# Substitutions in an antibody Fv modelled against a PTS IIA subunit

The starting design was an antibody Fv positioned across a helical face of the lactose/cellobiose-specific IIA subunit of a Bacillota phosphotransferase system (PTS).

Target sequence: METEQVAFSIILHAGDARSHALEALRYARDHKFTEADESMAQAKIQLIAAHQIQTELLQAEARGGKQEINLLLIHAQDHLMTAILAKDLIEEMILMFKK

Starting design: VH: QITLKESGPTLVKPTQTLTLTCTVSGFSETDDNVHWIRQPPGKALEWLGVIFFEGGKYYNAAFMSRLTITKDNSKNQVVLTMNNMDPVDTATYYCARPKNFFRGMDYWGQGTLVTVSS VL: DIQMTQSPSSLSASVGDRVTITCKASQDILFFLAWYQQKPGKAPKLLIYDASKRATGVPDRFSGSGYGTDFTFTISSLQPEDIATYFCQQLLLADSTFGQGTKLEIK

This is the structural model for those sequences.
Amino acid sequence: METEQVAFSIILHAGDARSHALEALRYARDHKFTEADESMAQAKIQLIAAHQIQTELLQAEARGGKQEINLLLIHAQDHLMTAILAKDLIEEMILMFKK
Amino acid sequence: QITLKESGPTLVKPTQTLTLTCTVSGFSETDDNVHWIRQPPGKALEWLGVIFFEGGKYYNAAFMSRLTITKDNSKNQVVLTMNNMDPVDTATYYCARPKNFFRGMDYWGQGTLVTVSS
Amino acid sequence: DIQMTQSPSSLSASVGDRVTITCKASQDILFFLAWYQQKPGKAPKLLIYDASKRATGVPDRFSGSGYGTDFTFTISSLQPEDIATYFCQQLLLADSTFGQGTKLEIK
């Protein structure tokens, strides 16, 4: 698995996760909580994909494969971390709207 | 309603450069991504690359040395350029996009057959 | 790259039959798999995404299942209009790969 392929795949899944989480927040604002929960489930699904790809990279490095840290990998990690944070914050915001 | 349509030459000689244009309508401003996919006669589909609304690009490693994808937002066009065409590149070329980010291609153009021969 | 292997490569069945097509990934792709229908001279049409979810407007007779490396696509009762070639696609990695296709014909 090439580093560029891994990094770009993480960016795509993290971006999709963020989009679904924001969609869920919009549904919750409109009191459409079933649709909000469905969108959050989709966000979590995309984060599972990104995490799996990251795990494959870590396992390849542990087996003695050479891995170069580059700006693209750092960028991919930033996308993943910000998507996780967005999902966590939006989860709390949806709970606030359910009151 | 989202529609895509490919246009460009249907016959190209070996070593020449192919330029295809995908005209896109009905997109939202912020979440559009357009993929190029080809299908050689009787063979599997091959993913070539993607361009996002903000201009980010990613190419299939097998083609990246001779493939460029660009966009002109003022004309709602995405352009595929492939250098050094060979008879094995004969295929129907599609532009396509998902309804949502990265789950499958919900919308496809009709495709254009490009034949590479002398 | 992830290789997608479909079987069978062709299939002949009667109207009303249950049809099953399989797709095997060379590595774990979780449930990130789509199924397409392609009629001659036409672009593919998305039927199933995330291994088991029907796209908008797709009849209930089309279904998918699987997780990891082994995936199944089923037509519960074959109709005459279902004559087509069917493809799977992995969507875990951005450099997406497609199965070679299964050509379905009516006896």

Numbering is sequential along each chain; binder residues are labelled heavy or light, and all others belong to the target. In CDR-H2, heavy V50 and heavy Y58 lay against target F8, and heavy F52 against L12, while CDR-H3 followed the same helix from L12 to H20. CDR-L1 covered a second helical stretch, from I45 to Q52. CDR-L3 bridged the two, with backbone hydrogen bonds to S9 and H13 and packing against A49 and I53.

All structures and binding effects were computed from modelled interfaces, not measured.

## Heavy Y58F and light L92H

Heavy Y58 rested on target F8, while light L92 contacted A49 and I53 and hydrogen-bonded through its backbone to H13. The candidate's predicted affinity came out behind that of the starting design. No reliable pose emerged to show which substitution was responsible.

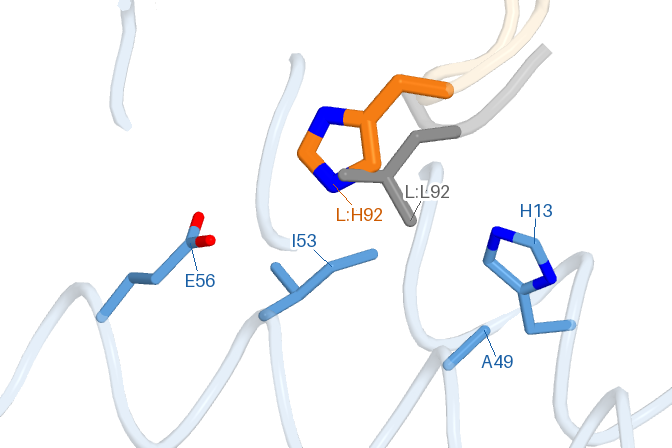
Light L92H beside target H13, A49, I53 and E56, with the old side chain gray, the new one orange and target residues blue. Dashes in these pictures mark polar contacts in a single prediction; the description keeps to bonds found in a majority of the models.

## Heavy F102A and light L92H

The same histidine, facing target A49 and I53, was paired with removal of the heavy F102 ring from L12 and H13. Predicted binding was weakened, again without a dependable pose. The shared substitution suggested, without proving, that a polar imidazole suited this nonpolar patch poorly.

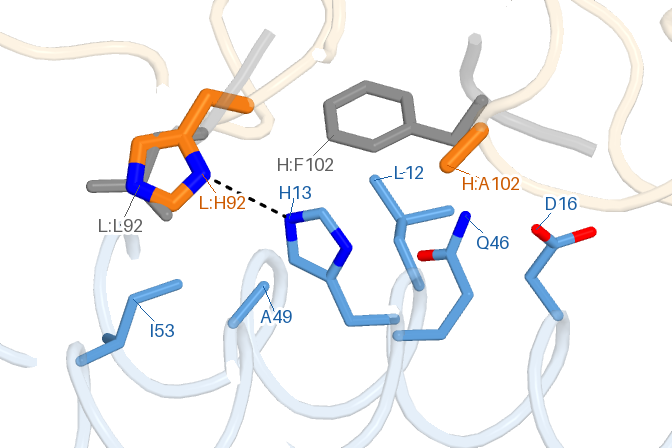
Light L92H and heavy F102A with target L12, H13, A49 and I53.

## Light F31P/L92F

Light F31 lay on target I45, and light L92 on A49 and I53. The computed effect was strongly favorable for binding, and this candidate became the best design so far.

Light F92 kept the leucine's contacts and added Q52, while light P31 still met I45. Light L30 gained A49, light F32 gained Q46, and heavy R103 hydrogen-bonded to H20. The broader ring may have covered the helix better and proline may have stiffened CDR-L1, but their contributions were not separated.

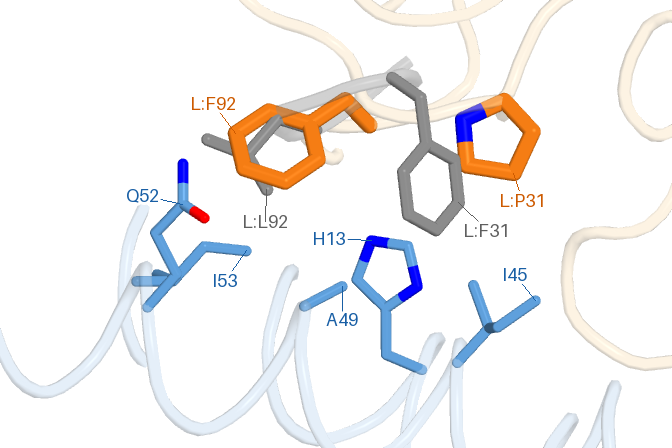
Light F31P/L92F with target H13, I45, A49, Q52 and I53.

## Light F32Y/F92V

Light F32 sat among target H13, I45, Q46 and A49, and light F92 covered A49, Q52 and I53. Incorporating both substitutions was predicted to reduce affinity sharply. The complex could not be placed with confidence. A hydroxyl may have been hard to bury between the helices, and valine offered much less packing surface than phenylalanine.

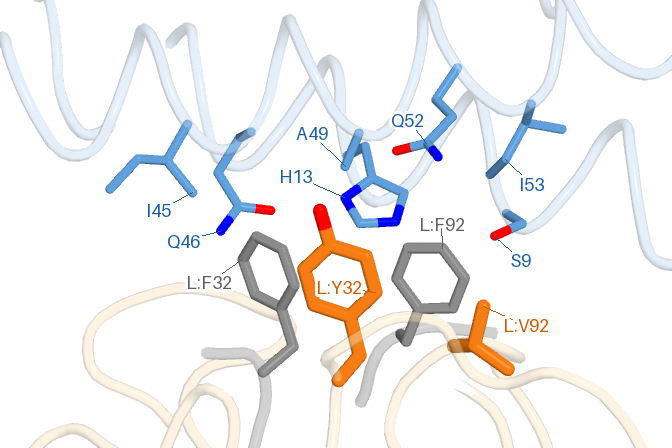
Light F32Y/F92V with target H13, I45, Q46, A49, Q52 and I53.

## Light L91V/L93K

Light L91 only grazed target H13, whereas light L93 packed against I53. Set against the best design so far, this candidate fell behind in modelled affinity. Light V91 remained marginal, light K93 traded I53 for a salt bridge to E56, and heavy F101 lost L12. The ion pair may not have repaid the lost nonpolar packing.

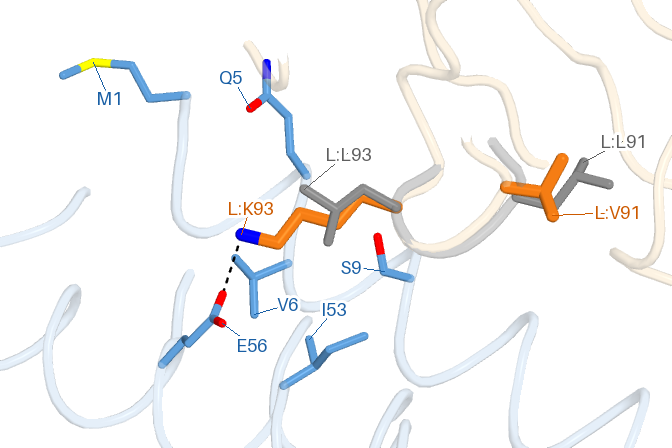
Light L91V/L93K with target M1, S9, I53 and E56.

## Heavy Y58F and light L93I

Heavy Y58 lay along target E4, Q5 and F8, and light L93 on I53. When these conservative substitutions were introduced, predicted binding was weakened. Both positions kept their partners, and light I93 added M1 and Q5. However, CDR-H3 lost contacts with L12, H13 and H20, so the cost may have been indirect.

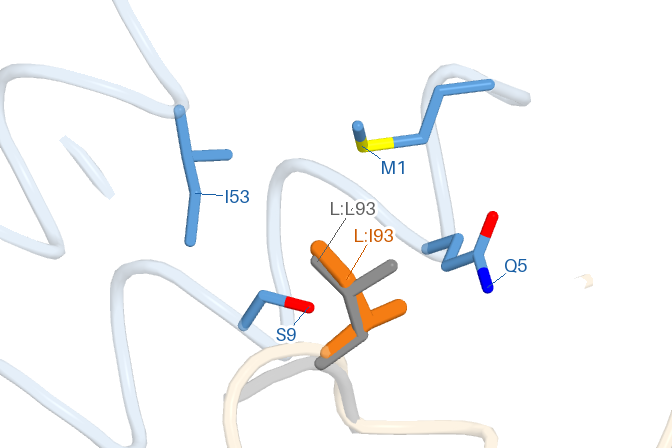
Light L93I with target M1, Q5, S9 and I53.

## Heavy E54S and light F92S

Heavy E54 scarcely reached target H75 and H79, while light F92 engaged H13, A49, Q52 and I53. The predicted effect was strongly unfavorable for binding. The Fv adopted a different pose, with heavy S54 hydrogen-bonded to E38 and light S92 merely brushing I48. Losing the ring plausibly loosened an anchor, although either substitution could have contributed.

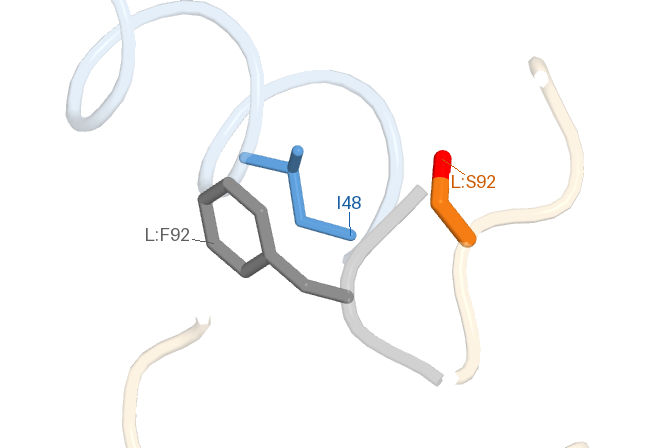
Light F92S near target I48, with the previous binder laid onto the new pose.

## Heavy F101L and light L93W

Heavy F101 covered target L12, G15 and D16, and light L93 touched I53. Incorporating the pair reduced computed affinity. Light W93 spread over Q5, V6, S9 and I53, but heavy L101 retained only D16, and hydrogen bonds from heavy R103 to H20 and light D95 to Q5 disappeared. The indole's extra reach apparently did not offset these losses.

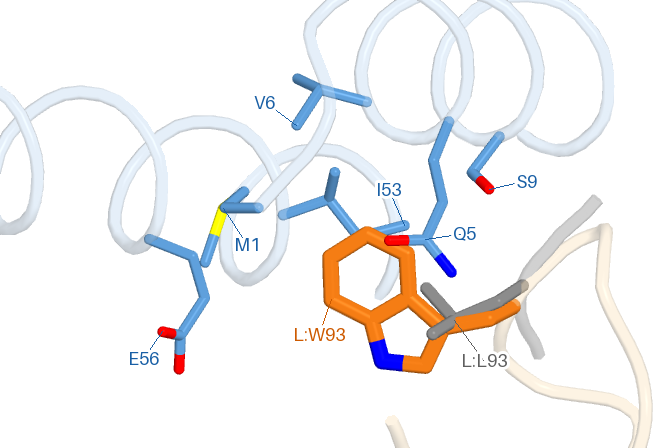
Light L93W with target Q5, V6, S9 and I53.

## Heavy F52T/P98S

Heavy F52 packed against target F8 and L12; heavy P98, in CDR-H3, had no consistent target contact. Predicted affinity came out ahead, and both substitutions were carried forward.

Heavy T52 hardly reached L12, but heavy Y58 now packed there, heavy E54 formed a salt bridge with R18, and light L30 gained I48. Contacts with E4, G15 and H20 were lost. A smaller side chain or a freer backbone may have let the loops settle differently.

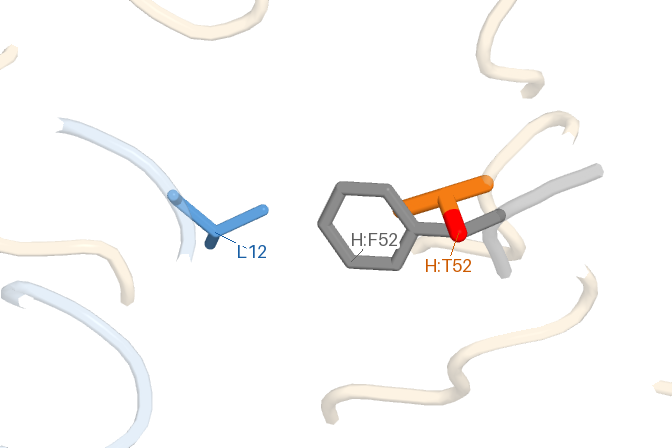
Heavy F52T near target L12, with the previous binder laid onto the new pose.

## Heavy F102Q and light A94S

Heavy F102 lay on target L12 and H13 with its backbone bonded to D16, and the light A94 backbone bonded to S9. With these polar replacements, modelled binding was weakened. Both hydrogen bonds survived, light S94 added F8, and heavy Q102 exchanged L12 for Q46. Desolvating polar groups may have been costly, but the contacts gave no clear explanation.

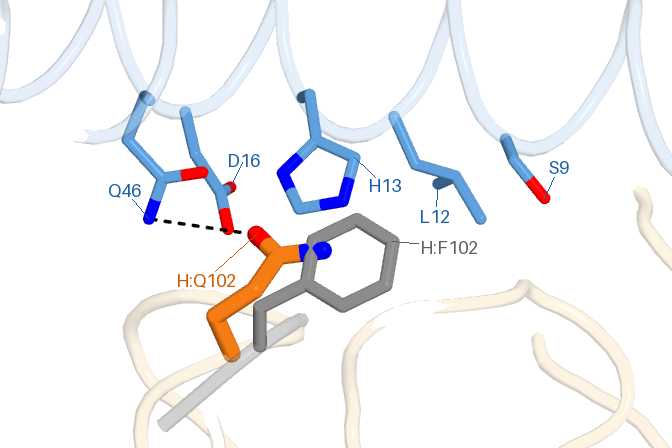
Heavy F102Q with target L12, H13, D16 and Q46.

## Light D50K/L93D

Light D50, in CDR-L2, had no persistent target partner, and light L93 rested on I53. The computed effect on binding was highly unfavorable, and no trustworthy pose was obtained. Aspartate would have put a negative charge beside nonpolar I53 and near E56, a likely penalty, though the CDR-L2 charge reversal may also have mattered.

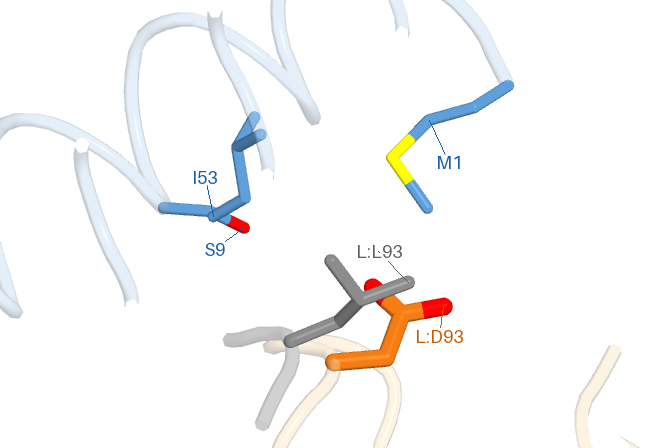
Light L93D with target M1, S9 and I53.

## Light F92I/L93I

Light F92 spanned target A49, Q52 and I53, sharing the last with light L93. Incorporating two isoleucines was predicted to reduce affinity. Light I92 kept A49 and the backbone bond to H13, while light I93 touched only M1. Although light D28 gained a backbone bond to Q52, neither β-branched side chain packed against I53, which may explain the decline.

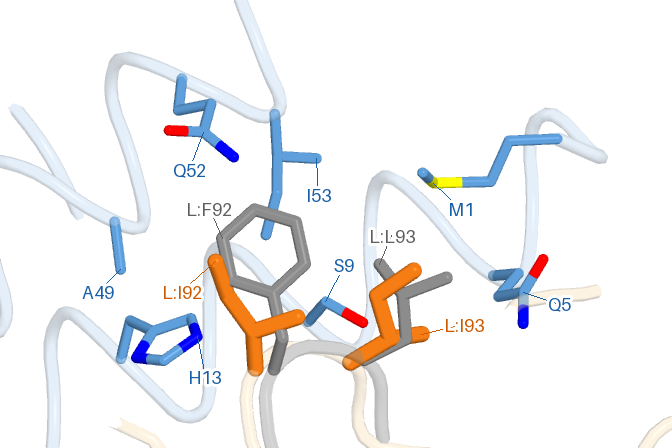
Light F92I/L93I with target M1, H13, A49, Q52 and I53.

## Light D50E/F92S

Light D50, without a steady partner, was lengthened, and the light F92 ring was removed from target A49, Q52 and I53. Expected affinity trailed that of the best design so far. Light E50 hydrogen-bonded to Q42, but light S92 kept only its backbone bond to H13. CDR-H3 contacts rearranged and the R18 salt bridge disappeared. Serine was probably too small to replace the ring's packing.

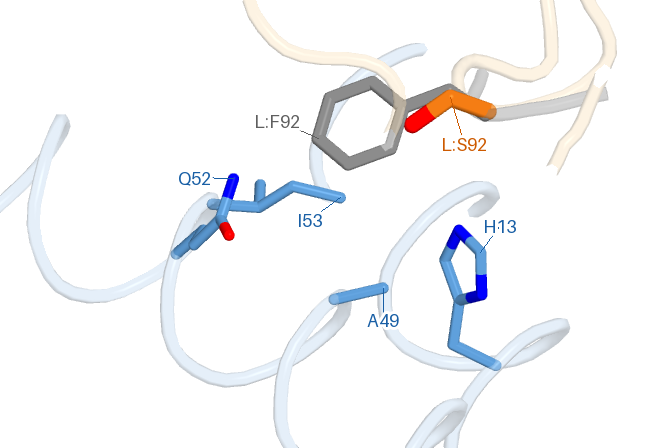
Light F92S with target H13, A49, Q52 and I53.

## Heavy N100R/R103F

Heavy N100 hydrogen-bonded to target S19, and heavy R103 skimmed H20 and Q42. When both were replaced, predicted binding was weakened. The pose shifted, placing heavy F103 on F8 and L12 and leaving heavy R100 at the fringe of L12. The new packing seemingly did not compensate for lost polar bonds to D16, R18 and S19.

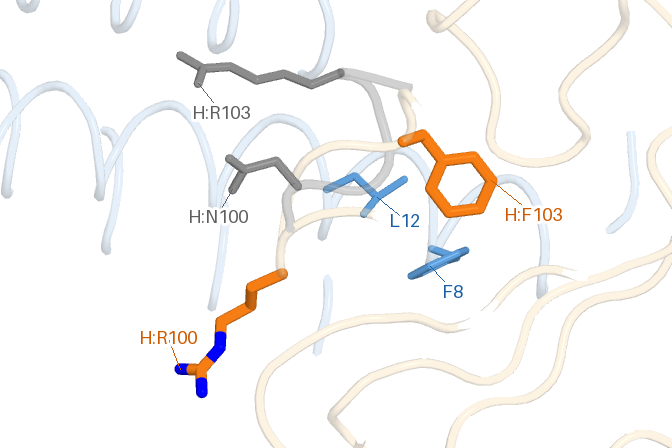
Heavy N100R/R103F with target F8 and L12, with the previous binder laid onto the new pose.

## Heavy E29L and light F32M

Heavy E29, in CDR-H1, made no regular target contact, while light F32 nestled among H13, I45, Q46 and A49. The modelled effect was favorable for binding, and both substitutions were retained. Light M32 kept the same partners, heavy L29 remained unengaged, and heavy N100 lost its bond to S19. Flexible methionine may have fitted more easily between the helices, but the contacts did not explain the gain.

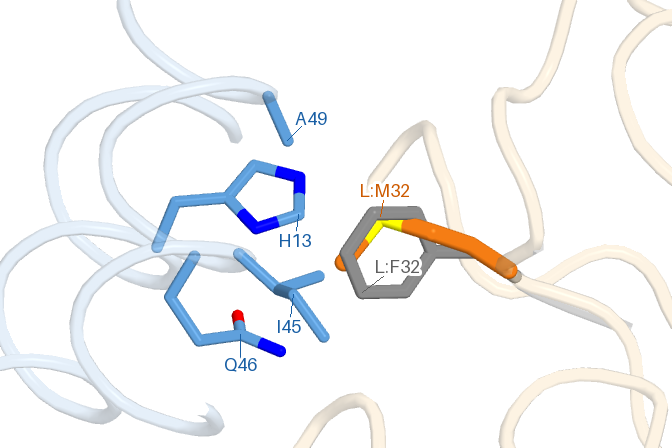
Light F32M with target H13, I45, Q46 and A49.

## Heavy F102A/R103S

Heavy F102 covered target L12 and H13, while heavy R103 only approached H20 and Q42. Shortening both left predicted affinity essentially unaltered, and the pair was not adopted. Heavy A102 preserved the backbone bond to D16, and heavy S103 stayed peripheral. New packing of heavy Y58 on I11, heavy N100 on D16 and light A94 on F8 may have balanced the missing ring.

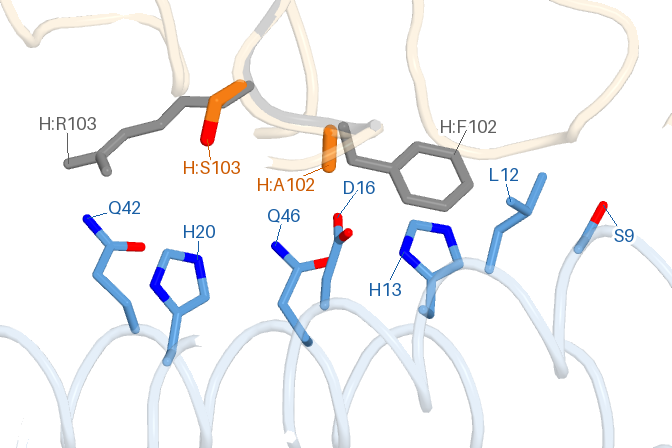
Heavy F102A/R103S with target L12, H13, D16, H20 and Q42.

## Heavy N100K and light L93Y

Heavy N100 lay against target H20, and light L93 against M1 and I53. Computed affinity came out behind that of the best design so far. Light Y93 kept I53 and hydrogen-bonded to E56, but the pose shifted and heavy K100 only grazed L12. CDR-H2 gained contacts with E4 and F8, perhaps too little to make up for heavy Y58 and heavy F102 leaving L12 and heavy F101 losing its bond to D16.

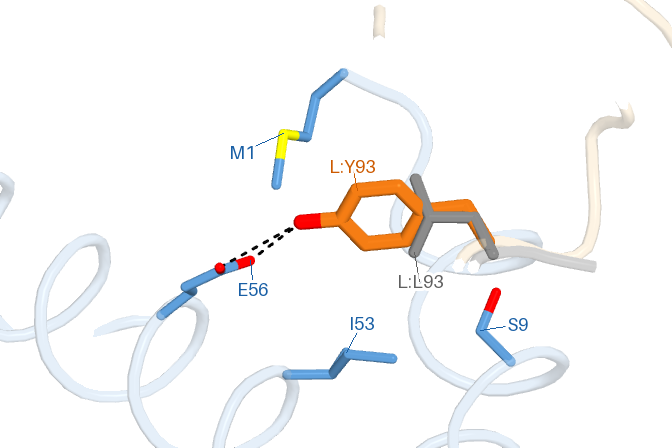
Light L93Y with target M1, S9, I53 and E56.

## Heavy E29L/F52T/P98S and light F31P/F32M/L92F

The best design overall carried these substitutions. Its interface was modelled with confidence, and its predicted binding was far better than that of the starting design.

Final design: VH: QITLKESGPTLVKPTQTLTLTCTVSGFSLTDDNVHWIRQPPGKALEWLGVITFEGGKYYNAAFMSRLTITKDNSKNQVVLTMNNMDPVDTATYYCARSKNFFRGMDYWGQGTLVTVSS VL: DIQMTQSPSSLSASVGDRVTITCKASQDILPMLAWYQQKPGKAPKLLIYDASKRATGVPDRFSGSGYGTDFTFTISSLQPEDIATYFCQQLFLADSTFGQGTKLEIK

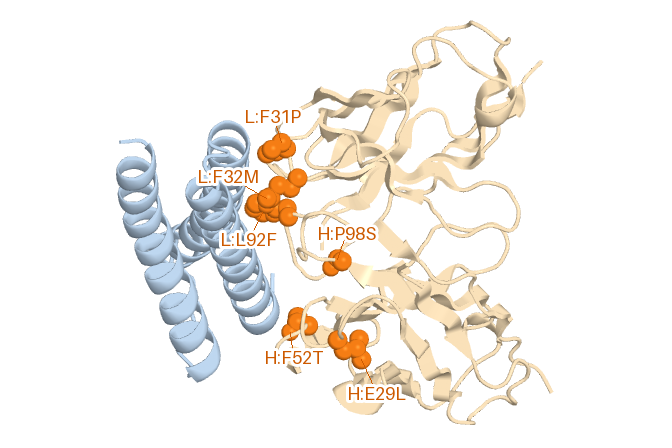
The final complex, with the target pale blue, the binder pale orange and side chains differing from the start as orange spheres.

The predictions favored nonpolar coverage of the target helix from I45 to I53: leucine at light 30, methionine at light 32, phenylalanine at light 92 and leucine at light 93. On the other helix, they favored heavy Y58 over F8 and L12, with backbone hydrogen bonds from CDR-L3 to S9 and H13 and from CDR-H3 to D16. Rings at light 31, heavy 52 and heavy 102 appeared dispensable in the combinations that removed them without a predicted loss.

Because substitutions came in pairs, preferences at single positions remained inferences. The predictions disfavored candidates with polar or β-branched residues at light 92, tyrosine at light 32, long basic side chains at heavy 100, or any tested replacement of light L93. Overall, they favored preserving the hydrophobic fit and backbone bonds over reaching for extra polar contacts at the rim.